Scientist: A phenylalanine sits on one of the target's helices, in a site otherwise crowded with arginines. The target is the protein component of ribonuclease P from Verrucomicrobiota, and the binder is a 90-residue minibinder.

Target sequence: MRFGKINRLRLAKDFELVKADSTKADCSAFVFYLRPAPERGFSRLAVVTGRRIGCAVERNRARRIIREIFRKTAPEFETACDIIVFMRRGWEKFDFRALEAKFAKAARRALSQKRDAKI

Starting binder: MSAAKLRRLLRILLRAAREAGMDENAVKKIEEELLKYIHDGKGFVEKAEELLEKYEPNWGDDDDLEGTLQYFFMMYYMGVEDDEEEEENQ

Predicted complex (target, then binder):
Amino acid sequence: MRFGKINRLRLAKDFELVKADSTKADCSAFVFYLRPAPERGFSRLAVVTGRRIGCAVERNRARRIIREIFRKTAPEFETACDIIVFMRRGWEKFDFRALEAKFAKAARRALSQKRDAKI
Amino acid sequence: MSAAKLRRLLRILLRAAREAGMDENAVKKIEEELLKYIHDGKGFVEKAEELLEKYEPNWGDDDDLEGTLQYFFMMYYMGVEDDEEEEENQ
Repeated sequence: MRFGKINRLRLAKDFELVKADSTKADCSAFVFYLRPAPERGFSRLAVVTGRRIGCAVERNRARRIIREIFRKTAPEFETACDIIVFMRRGWEKFDFRALEAKFAKAARRALSQKRDAKI
Repeated sequence: MSAAKLRRLLRILLRAAREAGMDENAVKKIEEELLKYIHDGKGFVEKAEELLEKYEPNWGDDDDLEGTLQYFFMMYYMGVEDDEEEEENQ
């Protein structure tokens, strides 16, 4: 499965919406933001890297890893989500399995919190 | 956002555009247009997206170029400040 154009969270308005209505989690390797988007038939992702992450090659590697985790994890979400991942320096010390676990745990907790707030 | 911060973001964008292989004439036009917005952070960020769509319609295929815009959005909308202070003093 590919990370397609529809899965890219890249518009200014989308970031504005996430700011207004998201759950934030600090996962050490990255900061994770999730906004439930149940009206949409697909989830979207932005992987944000600053200059402190490294050169362009290192930044692109981080994006590819998180996009792969998203492709494997997002189909299991109970609803479509808009997700922003902000990479932190030191992320490379965690292997793929650890990053995947952090991502999935953050998503489950964020979705549980939004479901409970509905009550 | 200050004009100094927006000028720094402009340098970052132009570097990413050149590394993505964009035509230098297009890069110069993007610079010229964005300089008009260095006092308007919302306009700057929105115009950067517009200009990339115009001059590099496949910009979403270049991971670092797409990521640069997302970084701008993160800075402006989410209020994230990361290591940027180290470069503001240059």

How do they meet?

Colleague: The binder's fourth helix lays F73, M74, Y77 and M78 over a largely hydrophobic patch formed by that phenylalanine, the target's F15, and nearby strands. The binder's D63, D64 and E66 pair with target arginines. All structures and binding effects here are predictions from computer-built interfaces, not measurements.

Scientist: What does W59Y+E85D do?

Colleague: It is expected to be a stronger binder and becomes the incumbent, the design to beat. In a binder loop, W59 rests against the target's R10, whereas tyrosine forms a hydrogen bond with it. Binder residue 85 makes no lasting contact in either form. The hydrogen bond is a plausible cause, but the mutations come together and other contacts shift too.

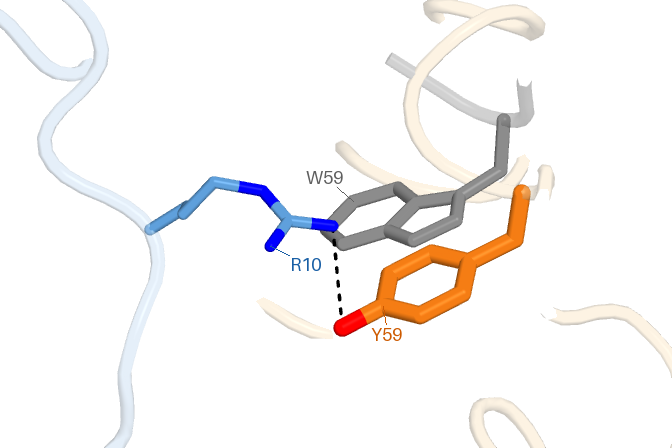
W59Y beside the target's R10, with the old side chain gray, the new one orange and target residues blue. These views use one predicted model apiece and draw its polar contacts as dashes; the text goes by what most predictions agree on, which may be fewer bonds.

Scientist: And G60N+F73A on top of that?

Colleague: A far weaker binder is expected, so both are dropped. The binder's F73 lies across the target's L11, A12 and F15, while alanine reaches only F15. N60, in the binder's loop, keeps glycine's backbone hydrogen bond to the target's R8 and adds contact with R10. Lost hydrophobic coverage seems the likelier cost, though this pair cannot prove it.

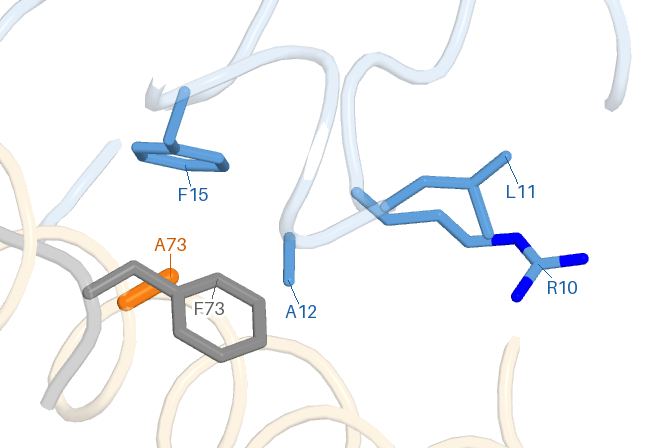
F73A with the target's R10, L11, A12 and F15.

Scientist: What about D63E+M74A, both in the fourth helix?

Colleague: That is expected to be a weaker binder, and the incumbent stays. The binder's M74 reaches Y33, V48, I84 and F86 on the target's strands; alanine touches F15, V48 and F86 but loses Y33 and I84. E63 keeps aspartate's salt bridge to the target's R67 and loses the one to R8. Either loss could matter.

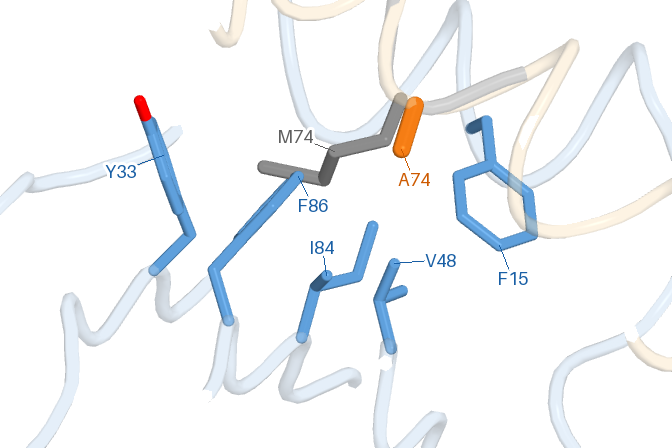
M74A among the target's F15, Y33, V48, I84 and F86.

Scientist: How does A16P+Y59F fare?

Colleague: It is expected to be a much weaker binder and is set aside. Without its hydroxyl, binder residue 59 loses the hydrogen bond to the target's R10. The binder's A16 only grazes the target's R51, and proline loses even that. Proline also lacks a backbone NH and may distort the first helix, so the blame cannot be divided.

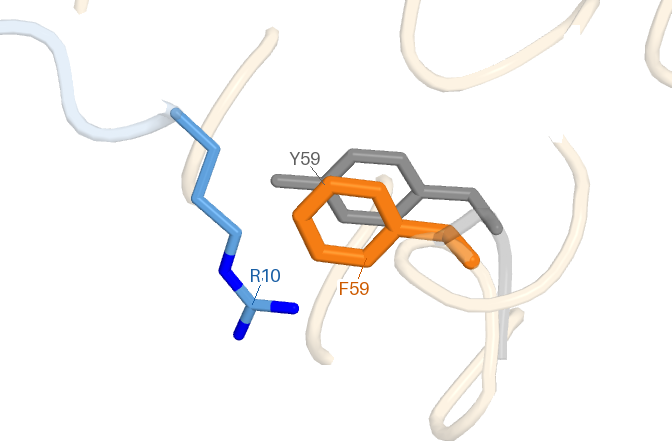
Y59F near the target's R10.

Scientist: What happens with F72I alone?

Colleague: The expectation is a stronger binder, making this the incumbent. Neither side chain at this fourth-helix position has a consistent target contact. Elsewhere, the binder's K42 gains a salt bridge to the target's E16, and its D64 loses one to R51. The contacts offer no clear explanation; isoleucine may alter how the helix sits within the binder.

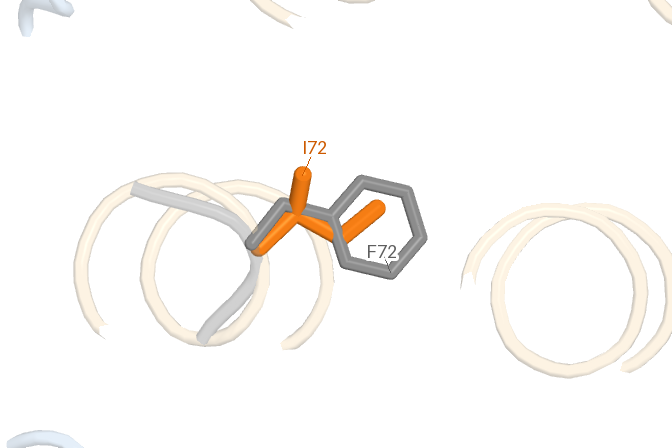
F72I, with no target residue near enough to draw.

Scientist: And M74F+M78F?

Colleague: This design is expected to be a stronger binder, and it takes over as incumbent. F74 meets the same target residues as the methionine it replaces: F15, Y33, V48, I84 and F86. F78, a helical turn along, keeps the target's V18, K19 and Y33 and adds F15 and I84. Broad, rigid rings probably fill this partly aromatic patch better than flexible methionines, although the credit belongs to the pair.

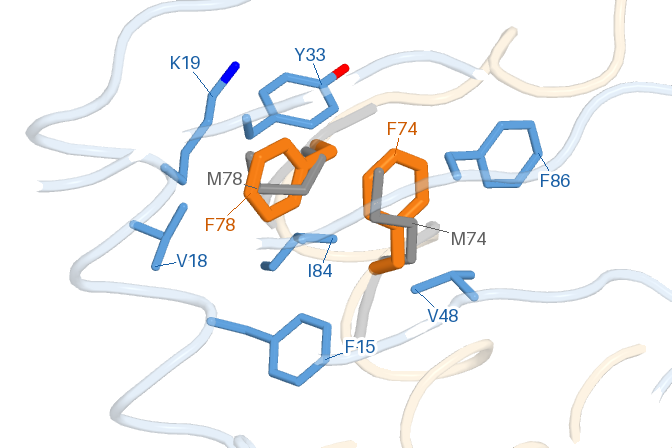
M74F+M78F against the target's F15, V18, K19, Y33, V48, I84 and F86.

Scientist: What does F78R do there?

Colleague: It is expected to be a far weaker binder, so F78 stays. Arginine touches and hydrogen-bonds to the target's Y33, but gives up F15, V18, K19 and I84. It also brings a positive charge close to the target's K24. Lost nonpolar contact and charge repulsion probably outweigh the hydrogen bond.

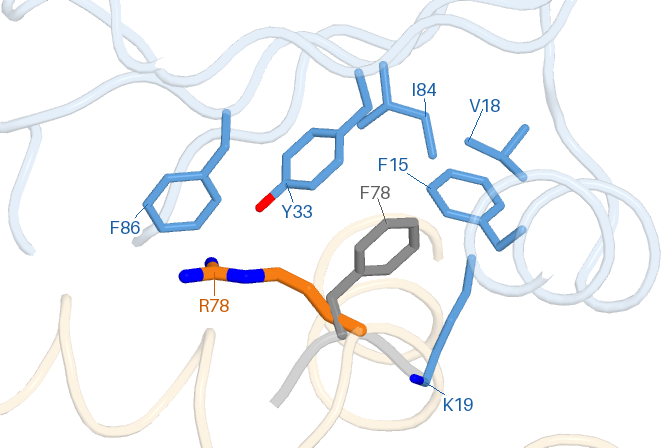
F78R with the target's F15, V18, K19, Y33, I84 and F86.

Scientist: How about D63Y+F74V?

Colleague: It is expected to be a comparable binder, and the incumbent holds. Y63 gives up the salt bridges to the target's R8 and R67. V74 keeps the target's F15, V48 and F86 but loses Y33 and I84, while the binder's Y71 and V80 pick up F86. Those gains may compensate. Alanine at 74 touches the same residues as valine, so the contacts alone don't explain why that earlier design fares worse.

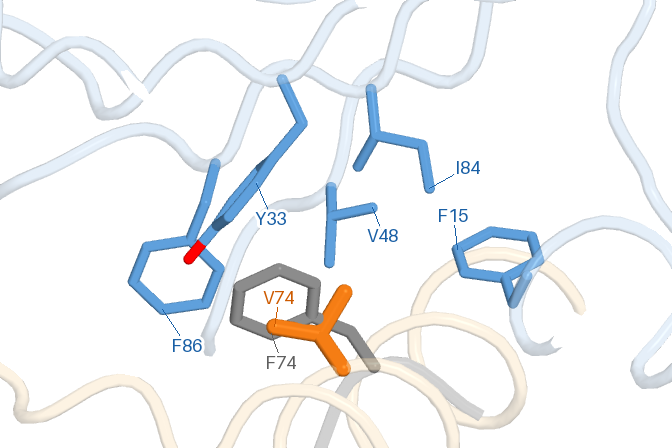
F74V among the target's F15, Y33, V48, I84 and F86.

Scientist: What of E87L, in the fifth helix?

Colleague: No real change in binding strength is expected, and it is not kept. The binder's E87 only brushes the target's R88, and leucine finds no regular partner. The binder's D85 and E88 come to rest against the target's R52, without evident benefit.

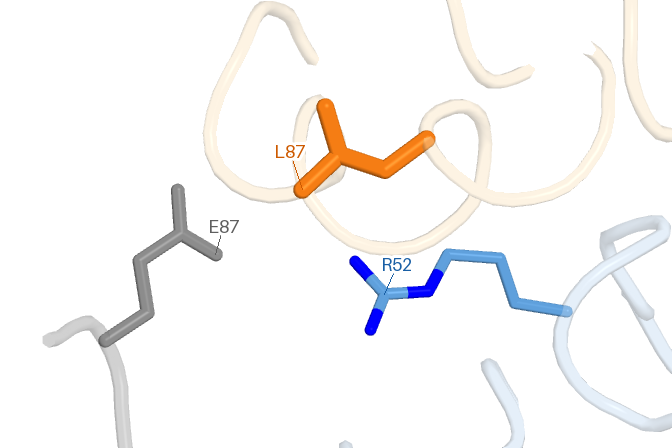
E87L near the target's R52, with the old binder overlaid on the new pose.

Scientist: And reversing a charge with E49K?

Colleague: That is expected to be about as strong a binder as the incumbent, which stays. In the binder's third helix, E49 leans on the target's L11 and hydrogen-bonds to the backbone of A12. Lysine loses the bond but keeps L11, while the binder's E87 gains a salt bridge to the target's R52. The charge at 49 seems to matter little.

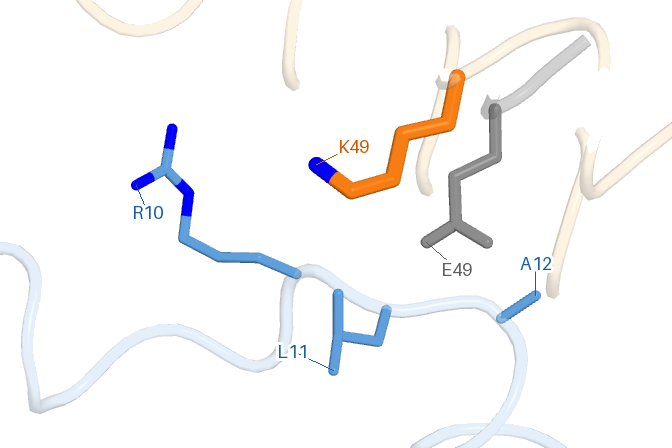
E49K beside the target's R10, L11 and A12.

Scientist: What does G67Y bring?

Colleague: A similar binder is expected, so glycine remains. In the fourth helix, G67 hardly reaches the target's R63; tyrosine lies against it and hydrogen-bonds to the target's R67. However, the binder's D63 loses its bridge to that same R67, and its D64 loses the target's A56. The gains and losses may cancel.

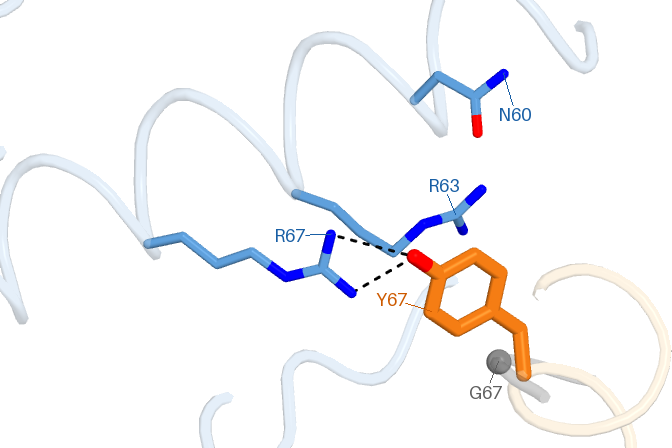
G67Y with the target's N60, R63 and R67.

Scientist: How does R15H+D63Q compare?

Colleague: It is expected to be an equivalent binder and is not adopted. The binder's R15, in the first helix, touches the target's R51 despite their like charges, and histidine makes no such contact. Q63 trades salt bridges to the target's R8 and R67 for glancing contact with N60, R63 and R67. Relieved repulsion might offset lost attraction, or neither may count for much.

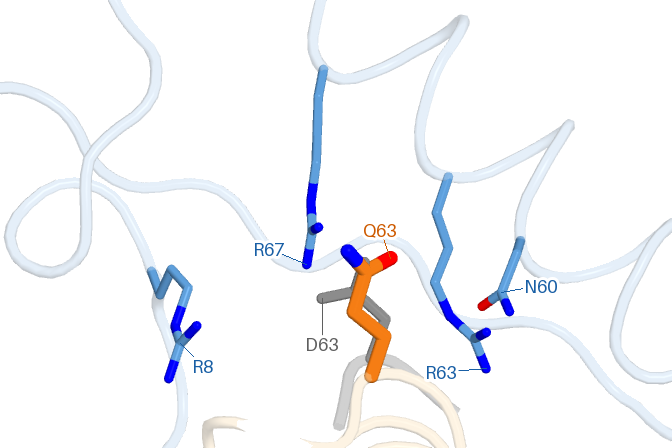
D63Q near the target's R8, N60, R63 and R67.

Scientist: And E87Q+Q90L?

Colleague: Expected binding is essentially level, leaving the incumbent in place. Q87 loses glutamate's faint contact with the target's R88, and residue 90, at the binder's tip, engages nothing consistently before or after. These positions appear peripheral.

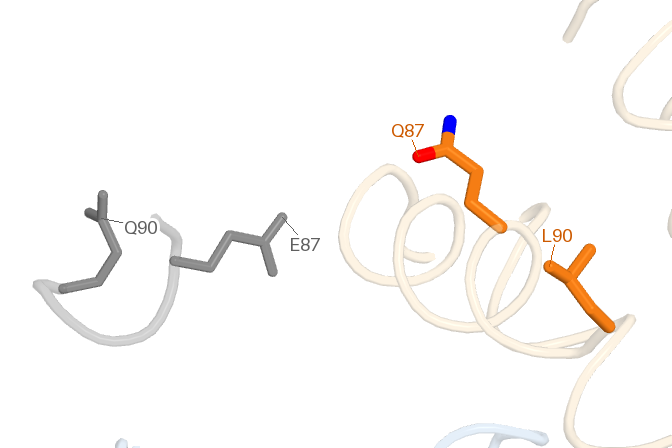
E87Q+Q90L, with the old binder overlaid on the new pose and no target residue near enough to draw.

Scientist: What about K42R?

Colleague: This is expected to be neither a stronger nor a weaker binder, and lysine stays. From the binder's third helix, either side chain forms a salt bridge with the target's E16. Both supply a positive charge on a long arm, which presumably makes them interchangeable.

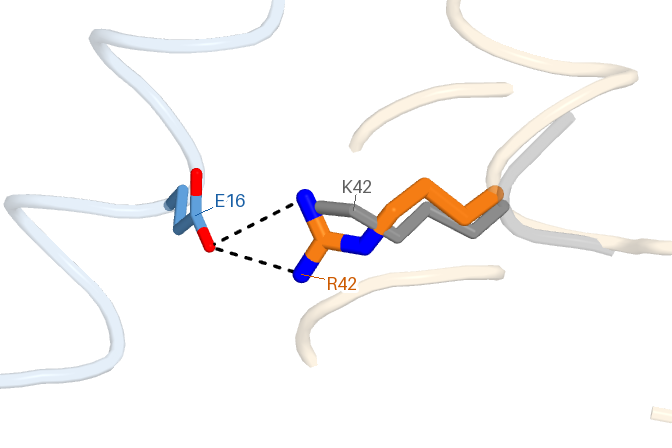
K42R facing the target's E16.

Scientist: What comes of R15A+E87L?

Colleague: It is expected to be much the same binder in strength, so neither mutation is kept. A15 removes the like charge near the target's R51 and only skims that residue, while L87 loses the slight touch on R88. The binder's K42 also loses its bridge to the target's E16. Neither that bridge nor the repulsion looks decisive.

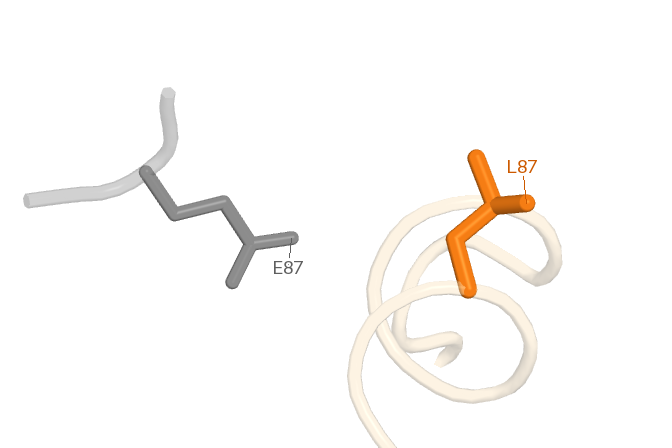
E87L, with the old binder overlaid on the new pose and no target residue close enough to show.

Scientist: And D63E+E87Q?

Colleague: An equally strong binder is expected, and the incumbent stands. E63 keeps the bridge to the target's R67 and swaps R8 for R64, while Q87 lacks a stable partner. Since D63E is tolerated here, M74A becomes the likelier cause of the earlier setback, though the background differs.

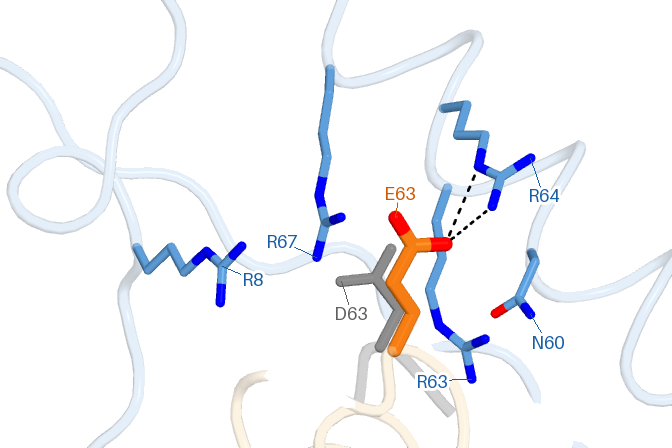
D63E among the target's R8, N60, R63, R64 and R67.

Scientist: What does F73Q do?

Colleague: It is expected to be a far weaker binder and is discarded. Glutamine still touches the target's A12 and F15 and adds a hydrogen bond to the backbone of R10, but loses L11. A polar amide probably cannot replace the ring's hydrophobic cover. This mutation stands alone, so it also supports blaming F73A in the earlier pair.

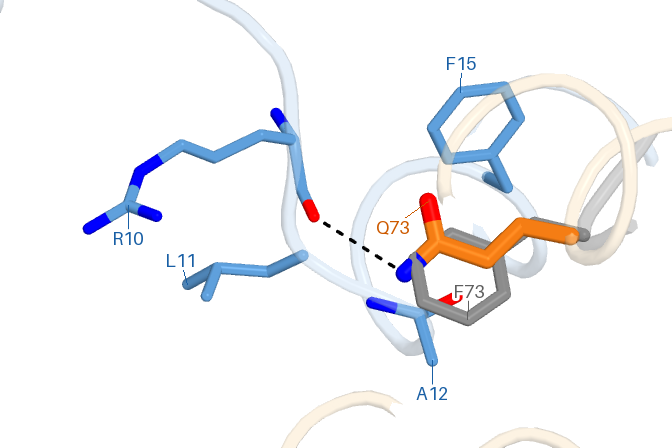
F73Q with the target's R10, L11, A12 and F15.

Scientist: Which design is best overall?

Colleague: The one carrying W59Y+F72I+M74F+M78F+E85D. It is expected to be a far stronger binder than the start, and its interface is predicted with confidence.

Final binder: MSAAKLRRLLRILLRAAREAGMDENAVKKIEEELLKYIHDGKGFVEKAEELLEKYEPNYGDDDDLEGTLQYIFFMYYFGVEDDEDEEENQ

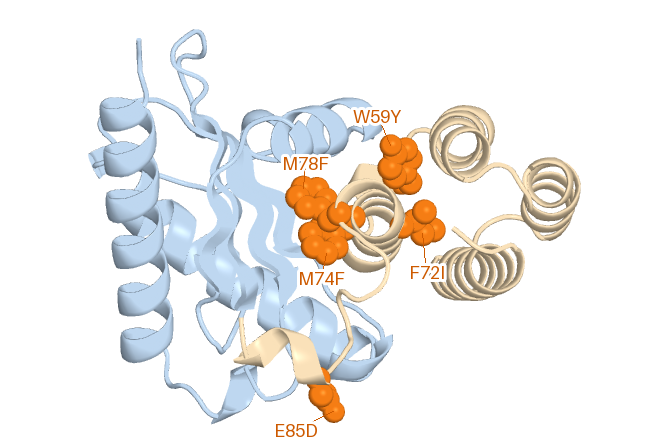
The final complex, with the target pale blue, the binder pale orange and side chains that differ from the start as orange spheres.

Scientist: So what does this target want from a binder?

Colleague: The predictions favor a hydrophobic helix face around the target's F15. The clearest preferences are phenylalanine at binder position 73, covering the target's L11, A12 and F15, and at 78, reaching V18, K19, Y33 and I84. Position 74 suits a nonpolar side chain against the strands: phenylalanine is in the best design, valine is tolerated in one pairing, and alanine is probably too small. Isoleucine is favored over phenylalanine at 72, apparently indirectly. Tyrosine at 59, hydrogen-bonding to the target's R10, looks useful, though it is never changed alone.

The binder's acidic D61, D63, D64 and E66 complement the target's basic rim, but 63 accepts varied replacements, and the others are untested, as are Q70, Y71 and Y77 on the contact face. The mutations at 15, 42, 49, 67, 87 and 90 make little predicted difference. The predictions argue against shrinking 73, putting glutamine there or arginine at 78, and, less certainly, placing proline in the first helix. At 73 and 78, a new hydrogen bond does not appear to repay the loss of an aromatic ring.